The target is a DUF7661 domain-containing protein from Betaproteobacteria.

Target sequence: MRFDVYGRYRLEILRTAGGWQVYRETAGKRVPAHDLVLPPDLDAADIPAYLDDLLHELSPPGGRIVPL

Starting nanobody, numbered sequentially along the chain: DVQLVESGGGLVQPGGSLRLSCAASGRTFSDYIMGWFRQAPGKAREFVVAITRRGFTLDAVSLEGRFTISRDNAKNTVYLQINSLRPEDTAVYYCASLRSGSMPSSRSEENFDYWGQGTLVTVSS

Here is the predicted structure of the unmutated complex.
Amino acid sequence: MRFDVYGRYRLEILRTAGGWQVYRETAGKRVPAHDLVLPPDLDAADIPAYLDDLLHELSPPGGRIVPL
Amino acid sequence: DVQLVESGGGLVQPGGSLRLSCAASGRTFSDYIMGWFRQAPGKAREFVVAITRRGFTLDAVSLEGRFTISRDNAKNTVYLQINSLRPEDTAVYYCASLRSGSMPSSRSEENFDYWGQGTLVTVSS
Repeated sequence: MRFDVYGRYRLEILRTAGGWQVYRETAGKRVPAHDLVLPPDLDAADIPAYLDDLLHELSPPGGRIVPL
Repeated sequence: DVQLVESGGGLVQPGGSLRLSCAASGRTFSDYIMGWFRQAPGKAREFVVAITRRGFTLDAVSLEGRFTISRDNAKNTVYLQINSLRPEDTAVYYCASLRSGSMPSSRSEENFDYWGQGTLVTVSS
């Protein structure tokens, strides 16, 4: 699943056997985002709220985390 | 600025439980990510668990869910419940905080801005 983060960059988040793998996506390339650790038991439906809790202070006014 | 004071450490038997407290003074800490670290004798300080403002938690994989963090925003306090204590859990436990907007890695204490002085937990053998 993929997300737009505040209109600033994109994330691709993949379910794995060990939890979640997070990639930052730029210009058709994806690079592992080791700085973004998701709890292994995090419900997929909660991912936007979790990311917003971590990144909220970086949001411009009215910024959103949008599923793509 | 936030000042953090840990309490609740002490001597316990293996298999026992403890609840540590971390009182925050100053500003409302409801905007902070709160976490616990520990440092065993002769080891580097390691990440234990963190909790976000909405209560999402992230714990170290090696601790197998024996450590539970909670927060009480009305009291500006975060708690660490430690169950099924083992001798290897003997350590100084530190409360730490950072404002939202940074993502702490599970191993990176450098992302946390404010630190308590620690409370000692000793698990007898």

Every structure and binding effect described here is a computed prediction, and nothing has been measured.

The first mutant, p.Arg53Lys/p.Phe56Met, alters the binder's CDR2 loop. Arg53 forms salt bridges with target Asp52 and Asp53 and lies against His56, while Phe56 rests on target Leu42, Asp46, Ala49 and Tyr50. The mutant is predicted to bind far worse than the starting design, which remains the baseline. No reliable complex emerges. Arginine's broad charged group, the aromatic ring or both may be needed on this partly acidic, partly hydrophobic surface.

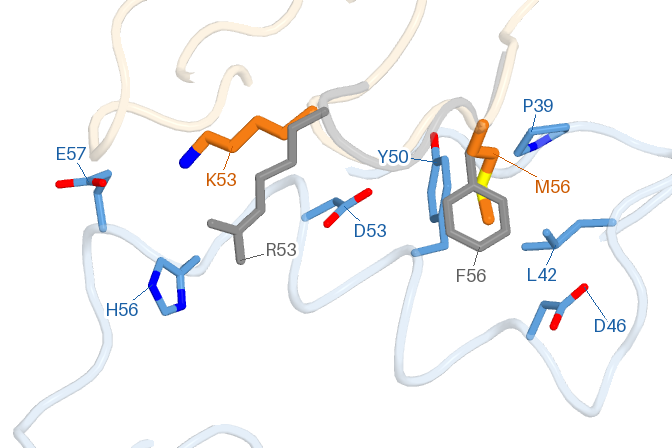
p.Arg53Lys/p.Phe56Met overlaid on the baseline pose near target Leu42, Tyr50, Asp53 and His56, with old side chains gray, new ones orange and target residues blue. Throughout, dashed lines are the polar contacts of just the one model drawn; a bond that most other predictions lack is treated as absent in the text.

In p.Arg54His/p.Met103Phe, the binder gives up an arginine that pairs with target Asp52 and Asp53 and touches Ala49, along with a CDR3 methionine that contacts target Leu54. The modelled interaction gets weaker. The new side chains cannot be placed with confidence, but histidine, shorter and mostly uncharged, would probably not sustain the salt bridges.

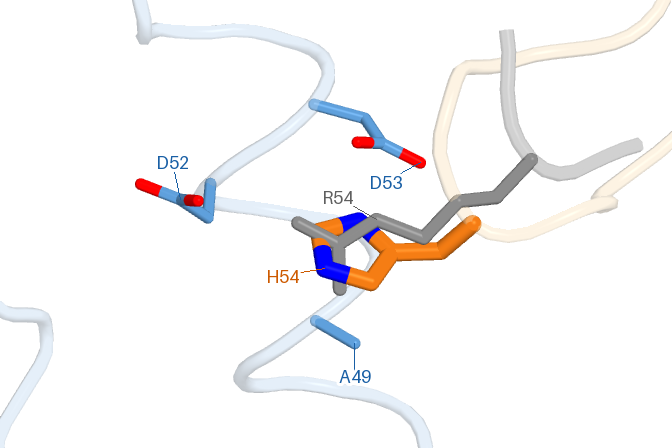
p.Arg54His beside target Ala49, Asp52 and Asp53.

The mutant p.Ile33Thr/p.Leu58Tyr replaces two aliphatic binder residues: Ile33 in CDR1, which meets target Leu54, and Leu58 in CDR2, which covers target Val37 and Pro39. This pair is predicted to be strongly deleterious, and the binding geometry is uncertain. Threonine may offer too little hydrophobic surface, or tyrosine may be too bulky for the target loop.

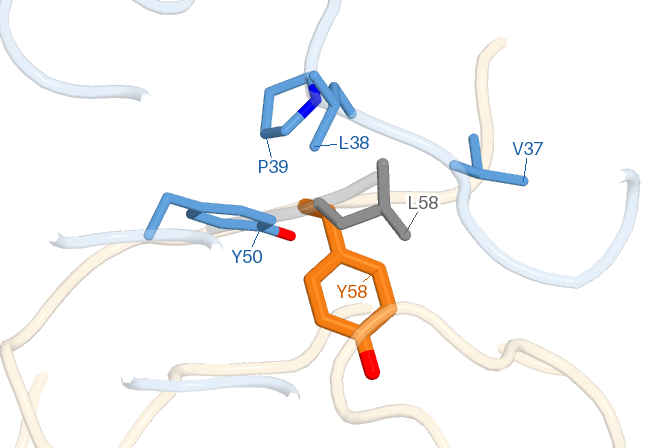
p.Leu58Tyr with target Val37, Leu38, Pro39 and Tyr50.

With p.Leu58Thr/p.Met103Leu, the affected contacts are those of binder Leu58 with target Val37 and Pro39, and of binder Met103 with target Leu54. The result is inferior by the score and lacks a dependable pose. A small, polar threonine plausibly covers the nonpolar target loop less well, although either mutation could be responsible.

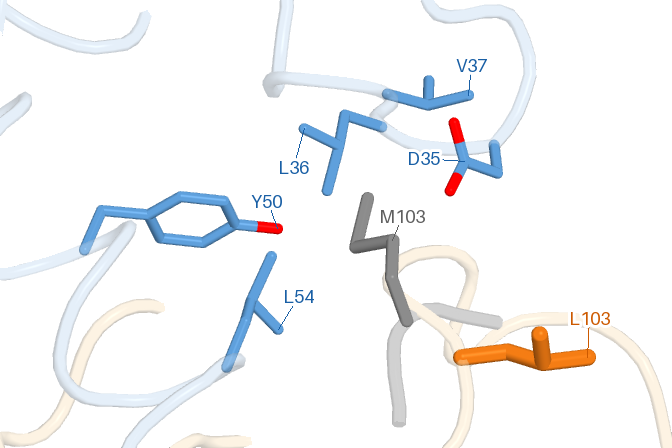
p.Met103Leu near target Asp35, Leu36, Val37 and Leu54.

Two adjacent CDR3 residues change in p.Arg99Tyr/p.Ser100Tyr. Arg99 forms a salt bridge with target Glu57, and Ser100 hydrogen-bonds to the backbone of target Asp53. The mutations are predicted to be harmful. No trustworthy structure is available to show why, but tyrosine cannot supply the positive charge, and neighbouring rings might crowd the target helix.

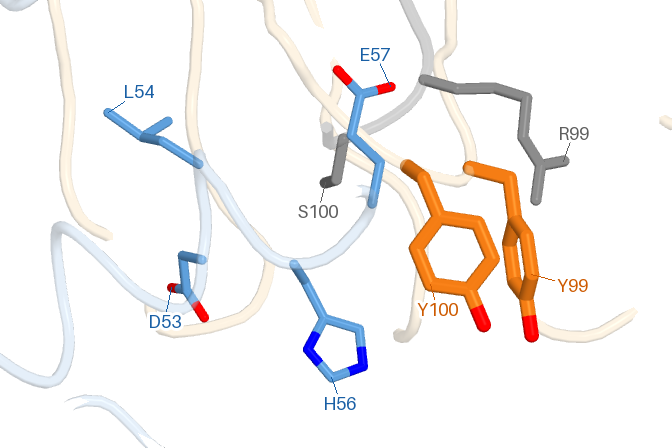
p.Arg99Tyr/p.Ser100Tyr alongside target Asp53, Leu54, His56 and Glu57.

Further along CDR3, p.Met103Ser/p.Ser105Asn removes the methionine that lies against target Leu54 and enlarges a serine that only grazes target Val37. This mutant is predicted to bind better and becomes the baseline. Ser103 has no persistent partner, whereas Asn105 settles against target Asp35 and makes a backbone-to-backbone hydrogen bond with it. That attachment may outweigh the lost methionine contact, or the smaller residue 103 may let the loop rearrange; the two effects are not separated.

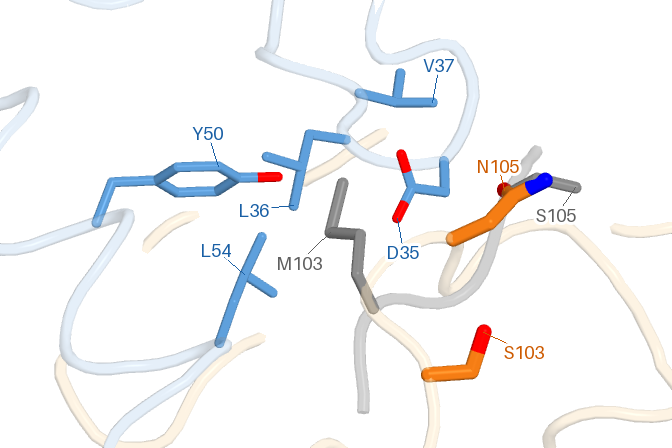
p.Met103Ser/p.Ser105Asn with target Asp35, Leu36, Val37 and Leu54.

On this background, p.Leu58Met/p.Arg99Lys exchanges the binder leucine over target Val37 and Pro39 and the arginine paired with target Glu57. The modelled interaction weakens. Met58 keeps target Pro39 but trades Val37 for Tyr50, Lys99 scarcely reaches target Glu57, and binder Ile33 loses its contact with target Leu54. Preserving hydrophobicity and charge is apparently not enough when side-chain shape and reach change.

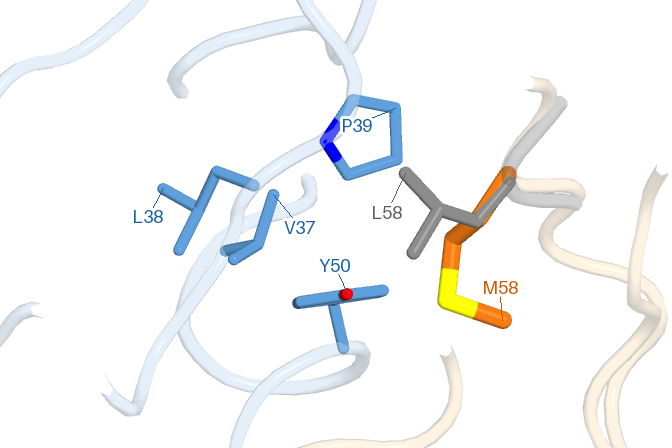
p.Leu58Met next to target Val37, Leu38, Pro39 and Tyr50.

The mutant p.Arg54Ser/p.Ser100Arg takes away the arginine that bridges target Asp52 and Asp53 and introduces one at binder Ser100, which in the current baseline hydrogen-bonds to the backbone of target Glu57. It is predicted to bind worse, with no well-defined pose. Since net charge is unchanged, the location of the positive charge probably matters.

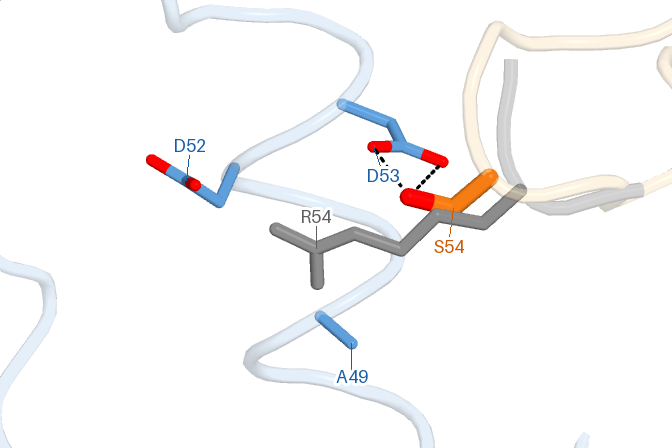
p.Arg54Ser facing target Ala49, Asp52 and Asp53.

The same binder positions change in p.Arg54Lys/p.Ser100Leu, again affecting the salt bridges to target Asp52 and Asp53 and the hydrogen bond to target Glu57. This combination is far inferior by the score, and its contacts cannot be assigned reliably. Lysine may lack the hydrogen-bonding geometry of arginine. However, it keeps the charge that serine lacked, so Leu100 may well contribute to the larger decline.

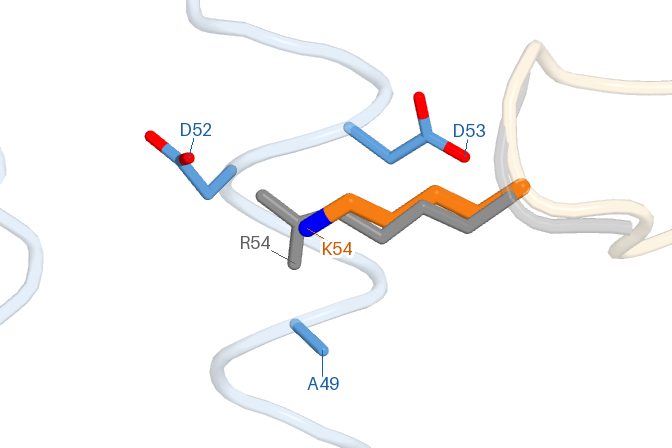
p.Arg54Lys near target Ala49, Asp52 and Asp53.

In p.Ile33Arg/p.Phe56Val, a charged residue replaces the binder isoleucine on target Leu54, and a short branched one replaces the ring spanning target Leu42, Asp46, Ala49 and Tyr50. The modelled interaction gets much weaker, and no convincing arrangement is found. A charge probably suits the leucine contact poorly, and valine is likely too small to cover the ring's patch.

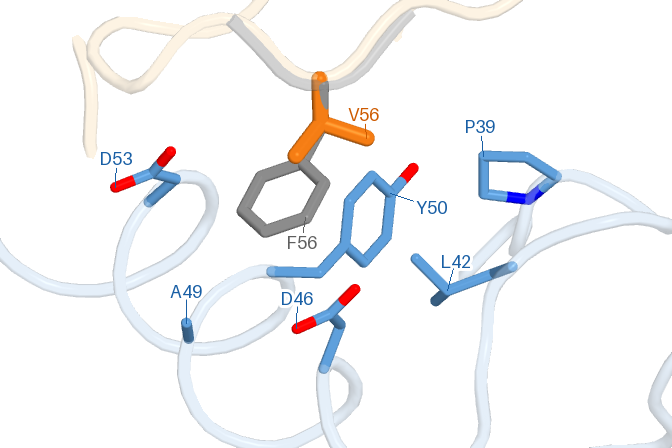
p.Phe56Val superimposed on the baseline pose, with target Leu42, Asp46, Ala49 and Tyr50.

The mutations p.Leu58Val/p.Ser100Ile shorten the binder side chain touching target Val37 and Pro39 and replace the serine bonded to the backbone of target Glu57. Together they are predicted to be deleterious. The pose is too uncertain to inspect, but valine may fall short of the target loop, and isoleucine adds bulk while offering no side-chain hydrogen bond.

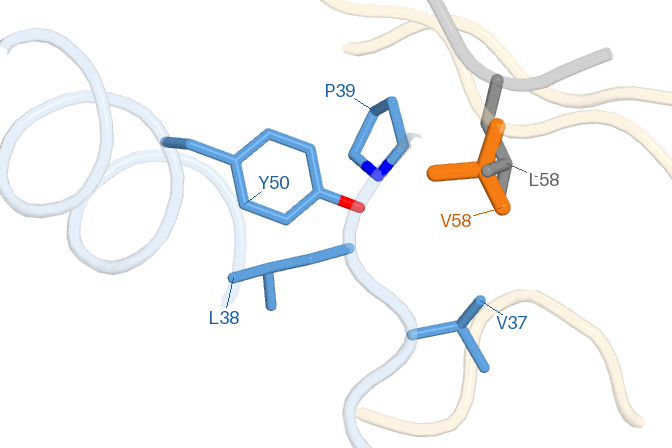
p.Leu58Val beside target Val37, Leu38, Pro39 and Tyr50.

The mutant p.Ser100Pro/p.Ser106Ile also replaces the serine bonded to target Glu57, together with binder Ser106, which has no lasting target contact. It is predicted to be beneficial, and both mutations join the baseline. Pro100 rests against target His56, and Ile106 reaches target Leu54. Proline may restrict CDR3 to a suitable shape, which the larger replacements at position 100 would not do, while isoleucine adds nonpolar packing. Either could account for the gain.

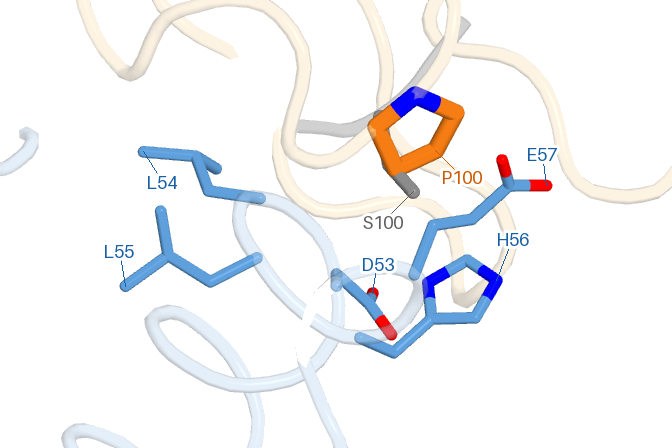
p.Ser100Pro along target residues Asp53 to Glu57.

Next, p.Ser102Thr/p.Pro104Lys changes binder Ser102, which has no stable partner, and Pro104, which sits against target Asp35 and Leu36. The mutant is predicted to bind worse. Thr102 only brushes target Leu55 and Leu58, Lys104 hardly meets target Asp35, and binder Asn105 no longer packs against that aspartate. The proline probably both supplies contact surface and positions its neighbour.

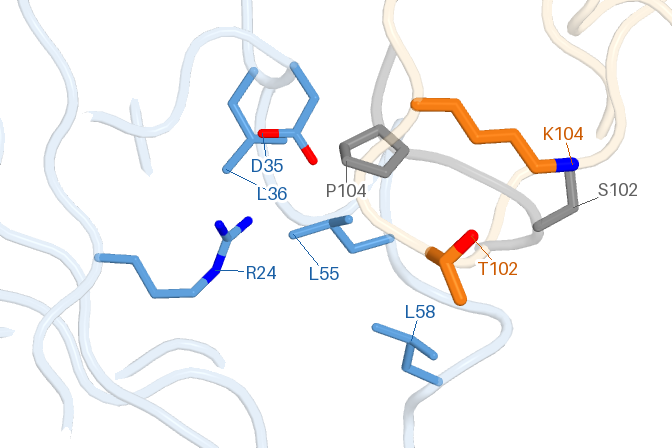
p.Ser102Thr/p.Pro104Lys among target Asp35, Leu36, Leu55 and Leu58.

In p.Ser103Met/p.Pro104Lys, methionine returns in place of a binder serine without steady contacts, and the proline on target Asp35 and Leu36 again becomes lysine. The pair is predicted to be harmful. Met103 now contacts target Tyr9, Arg24, Ala33 and Leu36, but Lys104 only skims target Asp35. As this and the preceding mutant share p.Pro104Lys, loss of the proline is the likelier cause, and the added packing does not appear to compensate.

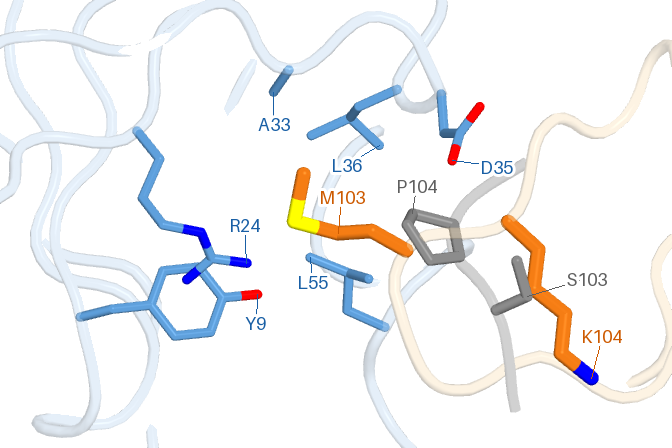
p.Ser103Met/p.Pro104Lys with target Tyr9, Arg24, Ala33, Asp35 and Leu36.

Back in CDR2, p.Arg53Phe/p.Phe56Asn replaces the arginine engaging target Asp52, Asp53 and His56 and the ring lying on target Leu42, Asp46, Ala49 and Tyr50. Predicted binding is far worse, and the complex is poorly defined. The likely problem is mismatched chemistry, with a nonpolar ring offered to carboxylates and a small polar amide to a largely hydrophobic patch.

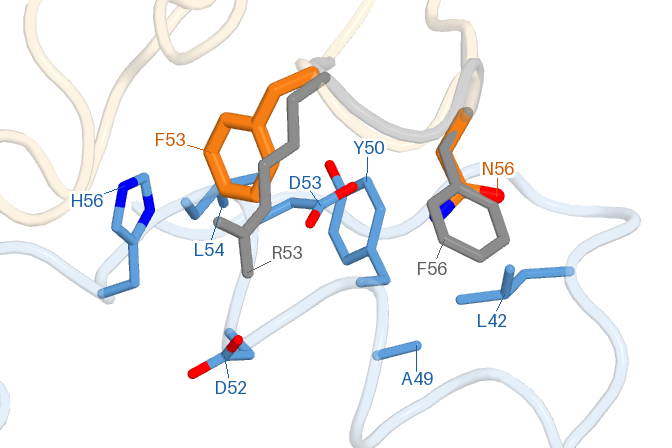
p.Arg53Phe/p.Phe56Asn overlaid on the baseline pose near target Leu42, Tyr50, Asp52, Asp53 and His56.

The mutant p.Ile33Phe/p.Arg99Lys enlarges the binder residue on target Leu54 and shortens the one paired with target Glu57. It is predicted to be roughly neutral and is not carried forward. Phe33 touches target Asp53 as well as Leu54, while Lys99 holds no steady contact. Binder Arg53 gives up its salt bridge to target Asp52 and its packing against Asp53 and His56, instead pairing with target Glu57 and bonding to the Asp53 backbone. Binder Pro104 also gains contact with target Leu55. These gains and losses may cancel.

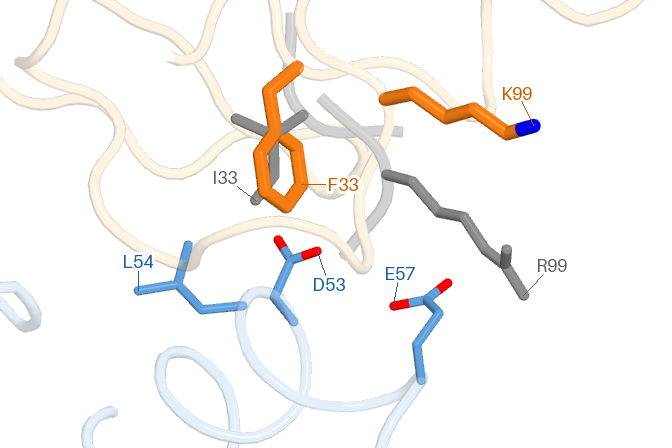
p.Ile33Phe/p.Arg99Lys beside target Asp53, Leu54 and Glu57.

In p.Asp31Glu/p.Phe112Met, both binder sites are peripheral: Asp31 in CDR1 just reaches target His56, and Phe112 in CDR3 has no consistent target contact. The mutant is superior by the score and becomes the baseline. Glu31 and Met112 engage the target no more than their predecessors, although binder Pro100 gains a backbone-to-backbone hydrogen bond with target Glu57. Contacts at the mutated sites do not explain the improvement, which may reflect an indirect change in loop shape.

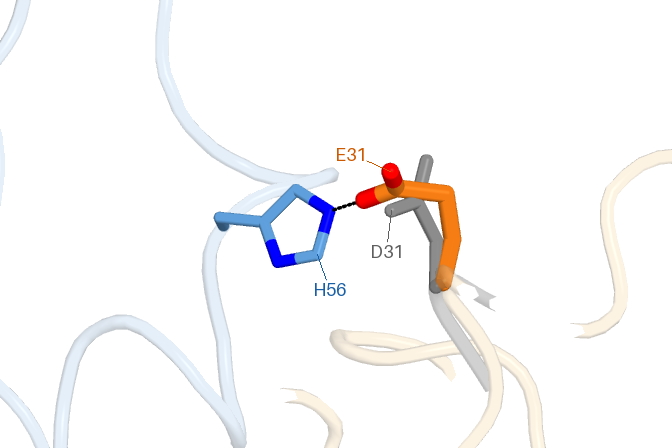
p.Asp31Glu next to target His56.

The best design overall carries p.Asp31Glu/p.Ser100Pro/p.Met103Ser/p.Ser105Asn/p.Ser106Ile/p.Phe112Met. It is predicted to bind far better than the starting nanobody, with moderate confidence in the modelled interface.

Its sequence: DVQLVESGGGLVQPGGSLRLSCAASGRTFSEYIMGWFRQAPGKAREFVVAITRRGFTLDAVSLEGRFTISRDNAKNTVYLQINSLRPEDTAVYYCASLRPGSSPNIRSEENMDYWGQGTLVTVSS

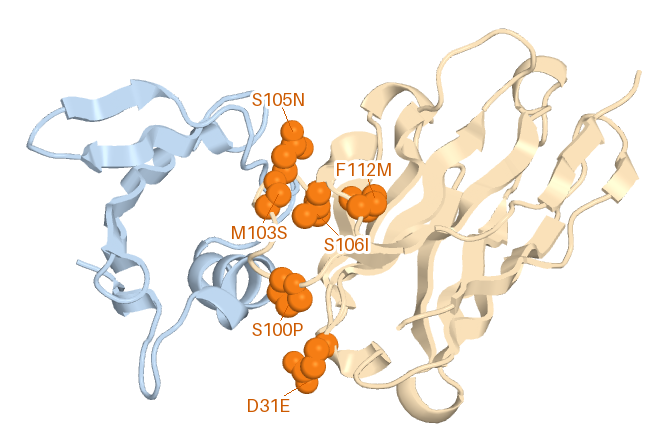
The whole final complex, with the target pale blue, the binder pale orange and side chains that differ from the start as orange spheres.

The predictions favor a binder that meets this target's acidic helix with arginines and covers the adjoining nonpolar surface with well-fitted hydrophobic residues. Binder Arg53 and Arg54 pair with target Asp52 and Asp53, supported by a hydrogen bond from binder Thr52, and binder Arg99 pairs with target Glu57. The preferred hydrophobic residues are phenylalanine at 56 against target Leu42, Ala49 and Tyr50, leucine at 58 on target Val37 and Pro39, and isoleucine, or possibly phenylalanine, at 33 on target Leu54.

In CDR3, the models favor close backbone contact. Binder Pro100, Gly101 and Asn105 form main-chain hydrogen bonds with target Glu57, Leu54 and Asp35, respectively. Binder Pro104 rests on target Leu36, and binder Arg107 bonds to the backbone of target His34 and lies against Val37. Because all mutations come in pairs, individual preferences remain inferences. With that limit, the predictions argue against replacing the CDR2 arginines, even with lysine, removing the ring at 56, reshaping Leu58, putting polar or charged residues at 33, adding long or bulky side chains at 100, or exchanging Pro104 for lysine.